Researcher: The target is a Fis family transcriptional regulator from Spongiibacter: MRKTDKHRERQIIDALNTVCERALERSLPGFTWLTHHVDYQRFPNSLTVFCIVEGNAPDSEAWLVEAVCKALRDCNIPLPSNRCHCLSEASYQQRFG

The starting binder is an antibody Fv: VH: QVQLVESGGGVVQPGRSLRLSCAASGFTVKDYGMHWVRQAPGKGLEWVAVIRYKTGRGYSVDSVKGRFTISRDNSKNTLFLQMNSLRAEDTAVYYCAKADRSDSDTPYDLVWGQGTTVTVSS VL: QSVLTQPPSVSAAPGQKVTISCSGSSSNIGGILVSWYQQLPGTAPKLLIYDIDDRASGIPDRFSGSKSGTSTTLGITGLQTGDEADYYCGTESGQVFALVFGGGTKLTVL

A model of the two together, with the target as the first chain:
Amino acid sequence: MRKTDKHRERQIIDALNTVCERALERSLPGFTWLTHHVDYQRFPNSLTVFCIVEGNAPDSEAWLVEAVCKALRDCNIPLPSNRCHCLSEASYQQRFG
Amino acid sequence: QVQLVESGGGVVQPGRSLRLSCAASGFTVKDYGMHWVRQAPGKGLEWVAVIRYKTGRGYSVDSVKGRFTISRDNSKNTLFLQMNSLRAEDTAVYYCAKADRSDSDTPYDLVWGQGTTVTVSS
Amino acid sequence: QSVLTQPPSVSAAPGQKVTISCSGSSSNIGGILVSWYQQLPGTAPKLLIYDIDDRASGIPDRFSGSKSGTSTTLGITGLQTGDEADYYCGTESGQVFALVFGGGTKLTVL
């Protein structure tokens, strides 16, 4: 990876960890964890965030999408809401496991 | 240079408490994410807890949540792990570790102490 | 939660080369920064490689890191008997500021 890609990766991780902290502090229903996938040769359009949410929790999902997009925007990383997905652990592992 | 010295380990019965200390030198503890990592006999490394440099808030692995509390005393440049309600499965060498970057809680490189041994047996 | 998989053991003769793989349970290891630690018998872990391929201070260039797809690899060339140790990969877990480590790989130098 290039030096600038490593710097960008650290920015993404820091931003996403802050969203995790906020979700846990408010006991966001159904939230467990989140992650990102990225190909730095196609950045930023390749950046996708996956929020792992159990149960039917549409208010939690809406909050997470907004929080993720805002946290990344605050560090100048554009992420449209259609590249931030909420799904169960089982669905995530079936798709990417 | 950077040095981490753990202490406070020992042999205790289940249900008892121990307080581990990590005396730091060569850097200022409050400027870095600080971690506890443990290793059960013959096993691999298991992350236990972190204290965020920026907020001083601690987070821990689910298996110790509610029993272990990470904290720091910035005036003494010292990290602590309060371990309550100890169980046999908490038997391990406990390492203090420093994230090597200021201004980030993201740990991509750790500097380790030498560890202190906790044995929980009846 | 993230899982890092390493082979339990590898071996080679002195002077030879080995590689140790670290793979995640998902494609997120493809964008995650991975570190490697050496644990000599009876000692604390020591950082070898950070940010996939950057050597820690004082680490000789016969230790290297690389990434291919979703897998990260530690390479050791010119094996010495003193390299006999356990090797761990580690990364951010996707939970609040938490770490995850691989299960470790025992390197035997025969």

Where do they meet?

Modeller: Mostly on a target helix. VL D51, D53 and D54 pair with target K6 and R10, while VL L33 nestles among target M1, K6, E9 and R10. VH R52, R57 and Y59 engage the acidic target residues E21 and E25.

All structures and all judgments of binding here are computed, not measured. Numbering is sequential along each chain, and residues without a VH or VL label are the target's.

Researcher: In the first round, is VH R52H + VL I32V likely to make the binder stickier?

Modeller: No, likely less sticky, so the start stays. Histidine loses the arginine's salt bridge to E21, and VH Y59 and VL V96 stop packing there too. VL 32 only grazes E9 either way, which makes the losses around E21 the likelier cause.

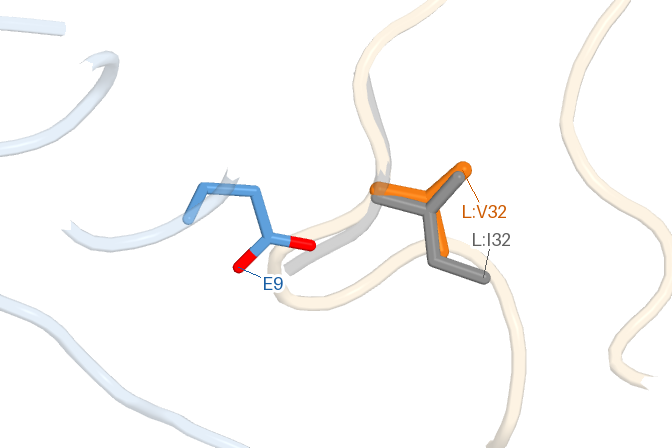
VL I32V beside target E9, with the old side chain gray, the new one orange and the target blue. Each close-up shows one of several predicted models, with close polar atoms joined by dashes; the description keeps to bonds found in a majority of the models.

Researcher: Would VH R101E + VH S104I lose grip?

Modeller: Yes, its predicted grip loosens. Glutamate turns a like-charge encounter with R10 into a salt bridge, but isoleucine cannot keep serine's hydrogen bond to D14. That loss may outweigh the better charge match.

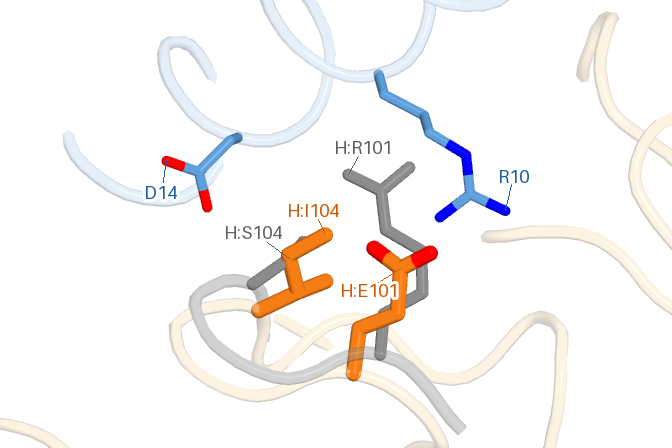
VH R101E and VH S104I with target R10 and D14.

Researcher: Does VH R57T + VL L33V bring stronger binding?

Modeller: No, predicted binding weakens greatly. The arginine paired with E25 and the leucine touched four target residues. Shorter side chains may undermine both ends of the site, but the new pose is too uncertain to tell.

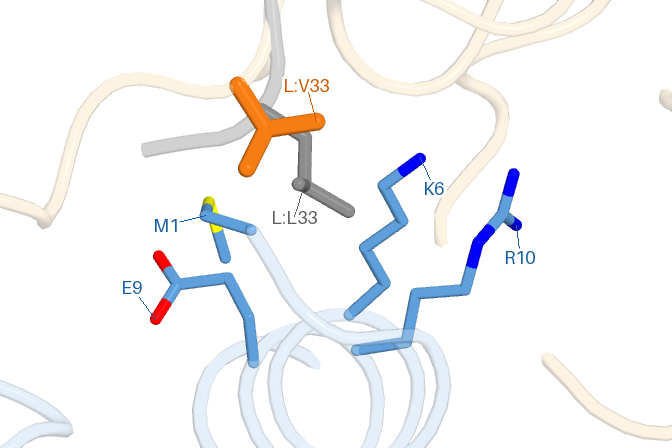
VL L33V with target M1, K6, E9 and R10.

Researcher: Would VL S26I + VL G31M be preferred over the best design so far?

Modeller: No, neither design is predicted to bind better, so the start stays. VL 26 goes from brushing Y92 and F96 to a backbone hydrogen bond with the former and packing against the latter. VL 31 makes no lasting contact either way. The added contacts bring no evident benefit.

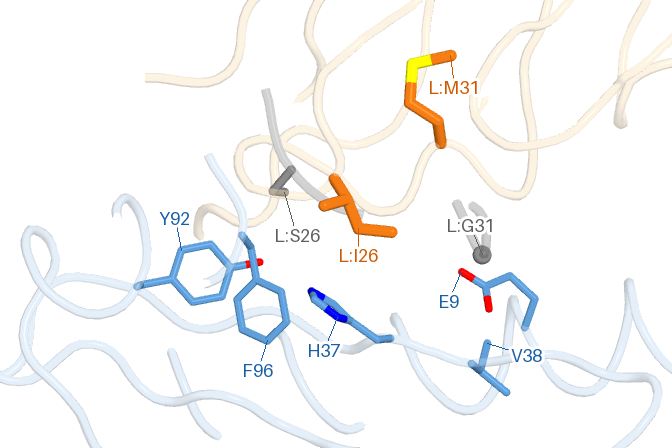
VL S26I and VL G31M with target E9, H37, V38, Y92 and F96.

Researcher: Is VL L33Y + VL G94K worth synthesizing for tighter binding?

Modeller: No, it is expected to bind worse. Lysine adds hydrogen bonds to T35 and H36, but tyrosine rests on R10 and I13, giving up leucine's contacts with M1, K6 and E9. The pose shifts, perhaps because the ring is too bulky for leucine's niche.

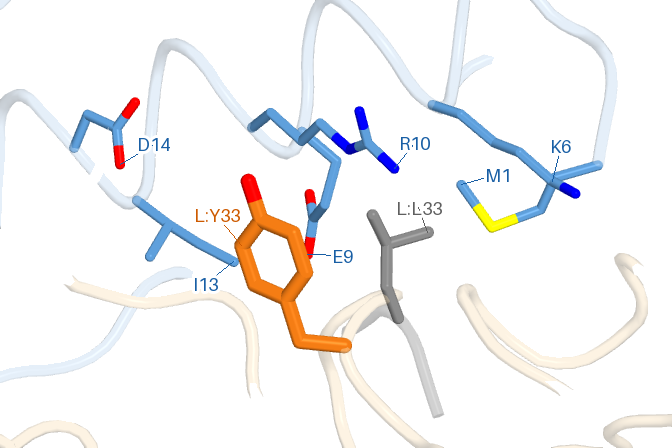
VL L33Y with target M1, K6, E9, R10, I13 and D14.

Researcher: Determine whether binding rises after VL L33E + VL D53T.

Modeller: No, it is predicted to fall sharply, and no reliable pose emerges. Plausibly, glutamate replaces hydrophobic packing with repulsion from E9, while neutral threonine cannot keep aspartate's salt bridge to K6.

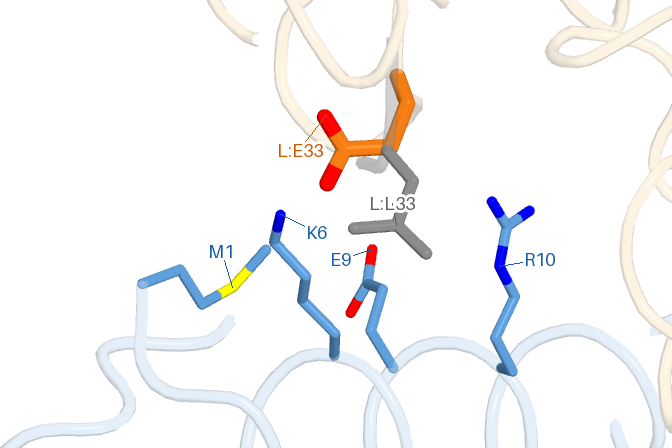
VL L33E with target M1, K6, E9 and R10.

Researcher: Is VH Y59S + VH T106R likely to be stickier?

Modeller: No, likely less sticky. Serine loses tyrosine's hydrogen bond and packing with E21. Threonine touched I13 and hydrogen-bonded to D14, whereas arginine puts a positive charge against R10. Either mutation could hurt.

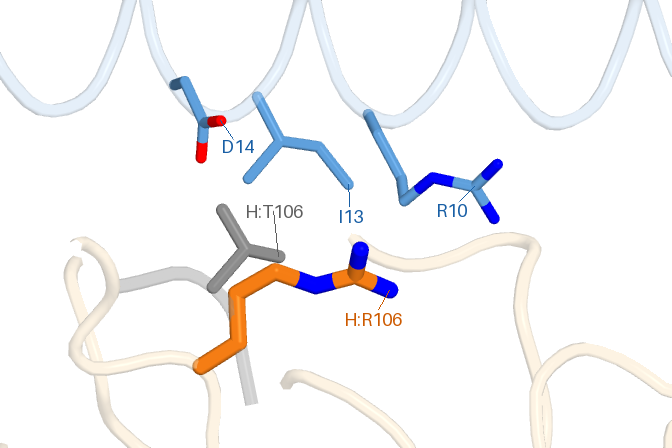
VH T106R with target R10, I13 and D14.

Researcher: Would VL S27V + VL Q95R lose grip?

Modeller: No, its modelled grip tightens, making it the best design so far. Arginine lies against W33, which glutamine only skimmed, and its flat, charged end generally suits aromatic rings. Valine, like serine, stays at the fringe near H37 and F96. The contacts point toward arginine, though the two changed together.

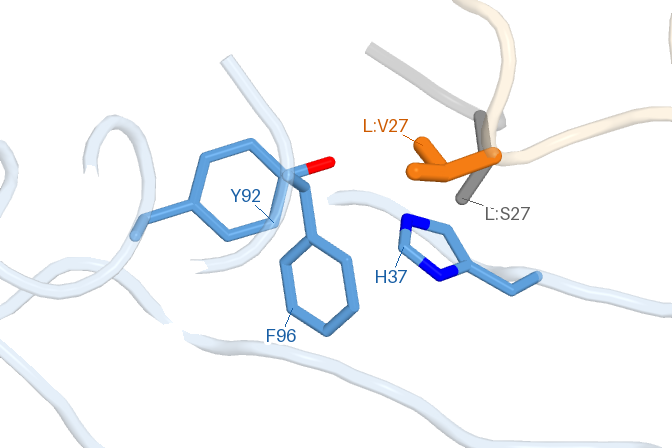
VL S27V with target H37, Y92 and F96.

Researcher: Does adding VL G31Y + VL D53S strengthen binding?

Modeller: No, predicted binding weakens. Tyrosine finds no stable partner where glycine brushed the target. Serine reduces the salt bridge with K6 to a hydrogen bond, suggesting that the negative charge matters.

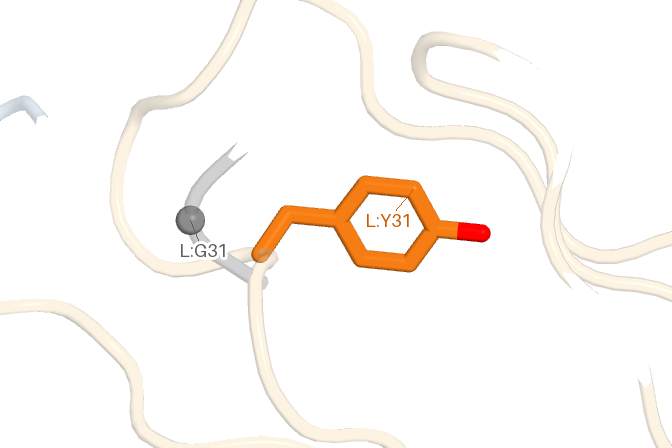
VL G31Y, with the old binder overlaid on the new pose and no target residue near enough to draw.

Researcher: Would VH Y59R + VL N28T be preferred for engaging the target?

Modeller: No, the best design so far is predicted to bind better. Threonine loses asparagine's packing against H37. Arginine, despite its charge, loses tyrosine's hold on E21 and merely brushes L24. Serine lost that hold too, so tyrosine's shape may matter.

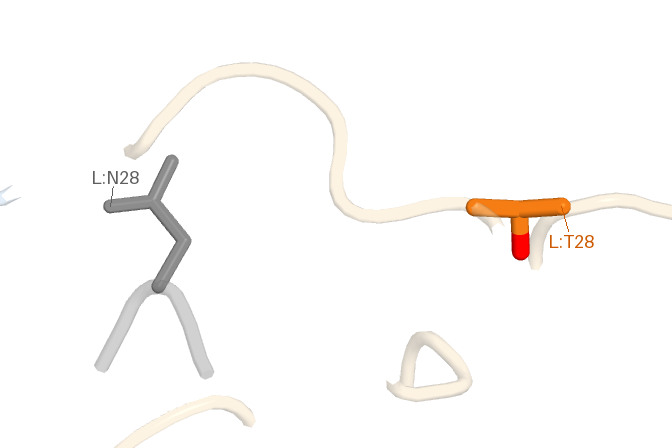
VL N28T, with the old binder overlaid on the new pose and no target residue near enough to draw.

Researcher: Is VH P107L + VL E92K worth making for tighter binding?

Modeller: Yes, binding is predicted to improve, and both carry forward. Leucine packs against R10, where proline had no lasting contact. Lysine touches I13 as glutamate did, while VL I32 gains contacts with E9 and Y40. The extra packing may help, but neither mutation is isolated.

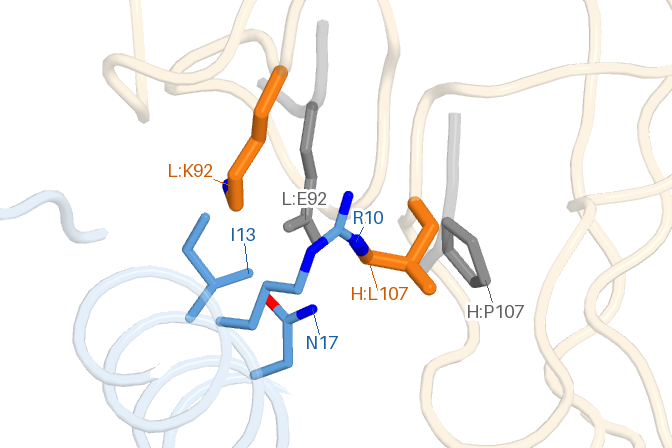
VH P107L and VL E92K with target R10, I13 and N17.

Researcher: Does binding rise after VL G30T + VL R95Y?

Modeller: No, computed binding falls. Threonine adds a hydrogen bond to the V38 backbone. Tyrosine keeps contact with W33 and reaches T32, but forfeits the salt bridge that VL R95 now makes with E89. Packing alone seems a poor substitute there.

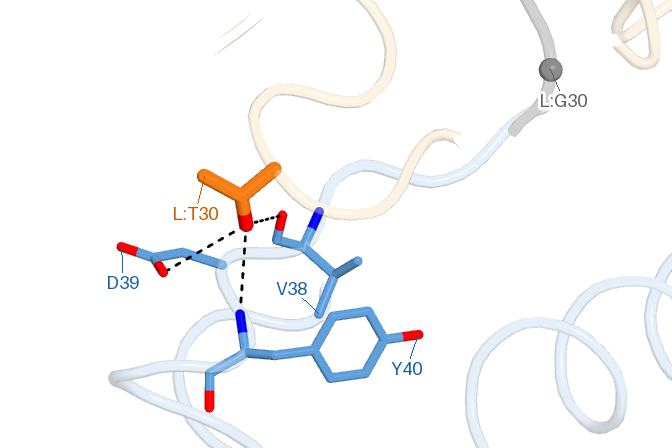
VL G30T with target V38, D39 and Y40, the old binder overlaid on the new pose.

Researcher: Is VL D51Y + VL R95S likely to make it stickier?

Modeller: No, likely far less sticky. Tyrosine still contacts K6 and R10, but a hydrogen bond replaces the R10 salt bridge. Serine loses E89 and scarcely reaches W33. Removing two charge pairs could explain the large drop.

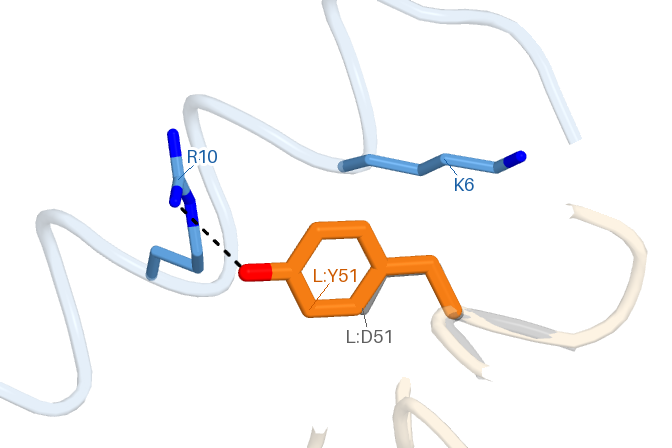
VL D51Y with target K6 and R10.

Researcher: Would VH L107P + VL K92Q lose grip?

Modeller: Yes, its grip is expected to loosen. Restoring proline removes leucine's contact with R10, and glutamine trades lysine's I13 packing for a hydrogen bond to N17. VH Y108 picks up R10 and I13, apparently without making up the difference.

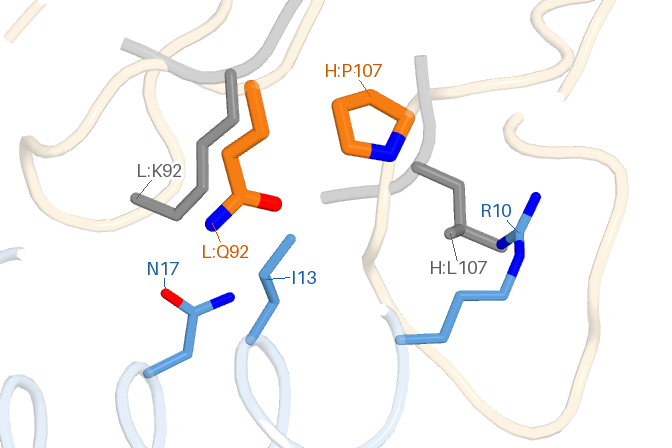
VH L107P and VL K92Q with target R10, I13 and N17.

Researcher: Does VH S102T + VL V27S bring stronger binding?

Modeller: No, predicted binding roughly matches the best design so far, which stays. VH 102 has no stable contact in either form. VL S27 keeps valine's contact with F96 and exchanges the one with G97 for a hydrogen bond to Q93, seemingly an even trade.

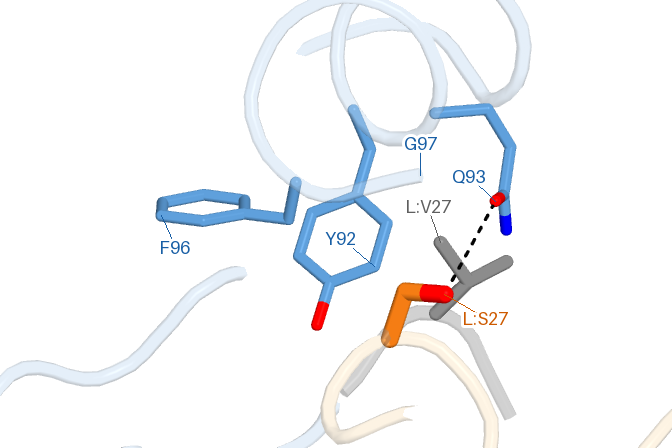
VL V27S with target Y92, Q93, F96 and G97.

Researcher: Would VL V27S + VL G94I be preferred?

Modeller: Yes, it is predicted to bind better, and both are kept. Isoleucine covers the strand residues W33 and T35, which glycine hardly reached. Serine exchanges valine's packing for a backbone hydrogen bond with Q93. Since VL V27S was part of the previous round's neutral pair, isoleucine is the likelier source of the gain.

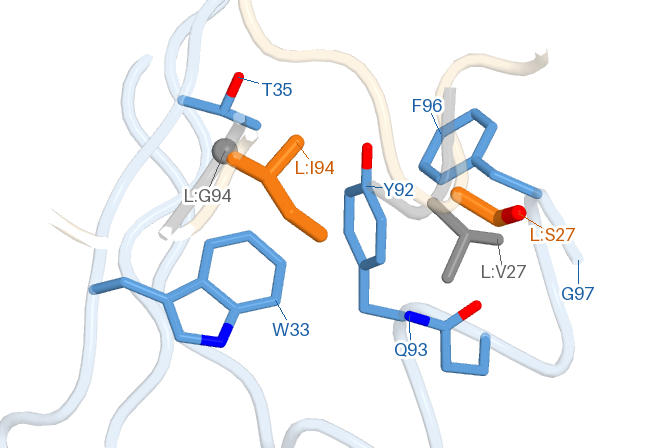
VL V27S and VL G94I with target W33, T35, Y92, Q93, F96 and G97.

Researcher: Is VL I94G + VL R95Q worth synthesizing for tighter binding?

Modeller: No, it is expected to bind far worse. Glycine gives up the packing against W33 and T35, and glutamine touches W33 but loses the E89 salt bridge. VL S26 and VL S27 also lose contacts, suggesting that the replaced pair steadies this side of the interface.

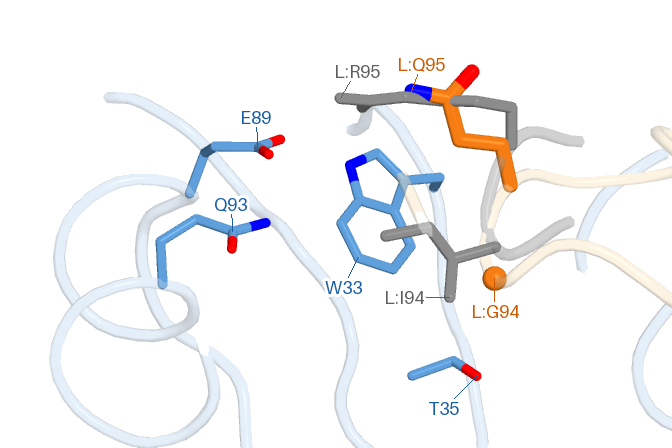
VL I94G and VL R95Q with target W33, T35, E89 and Q93.

Researcher: Which design is best overall?

Modeller: The one carrying VH P107L + VL E92K + VL G94I + VL Q95R, with VL 27 back to serine. It is predicted to bind far better than the start, with a confidently modelled interface: VH: QVQLVESGGGVVQPGRSLRLSCAASGFTVKDYGMHWVRQAPGKGLEWVAVIRYKTGRGYSVDSVKGRFTISRDNSKNTLFLQMNSLRAEDTAVYYCAKADRSDSDTLYDLVWGQGTTVTVSS VL: QSVLTQPPSVSAAPGQKVTISCSGSSSNIGGILVSWYQQLPGTAPKLLIYDIDDRASGIPDRFSGSKSGTSTTLGITGLQTGDEADYYCGTKSIRVFALVFGGGTKLTVL

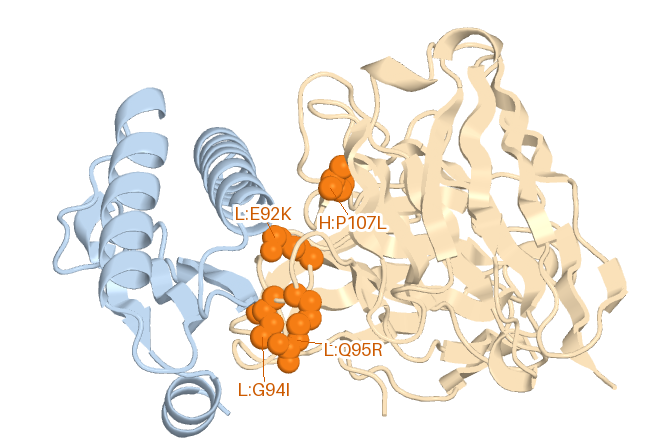
The final complex, with the target pale blue, the binder pale orange and side chains that differ from the start as orange spheres.

Researcher: What does this target want from a binder?

Modeller: The predictions favor matched charges at both ends of the helix: aspartates at VL 51, 53 and 54 for K6 and R10, and arginines at VH 52 and 57, with tyrosine at VH 59, for E21 and E25. They favor leucine at VL 33 and small hydroxyl side chains at VH 104 and 106, near D14 and R10.

Around W33, they favor hydrophobic isoleucine at VL 94 and arginine at VL 95, which also reaches E89. VH L107 and VL K92 are favored as a pair, although the leucine shows no steady contact in the final model.

Because mutations came in pairs, single-position preferences remain inferences. Still, the predictions argue against removing those salt bridges, making VL 33 smaller, bulkier or acidic, or placing arginine at VH 106 beside R10.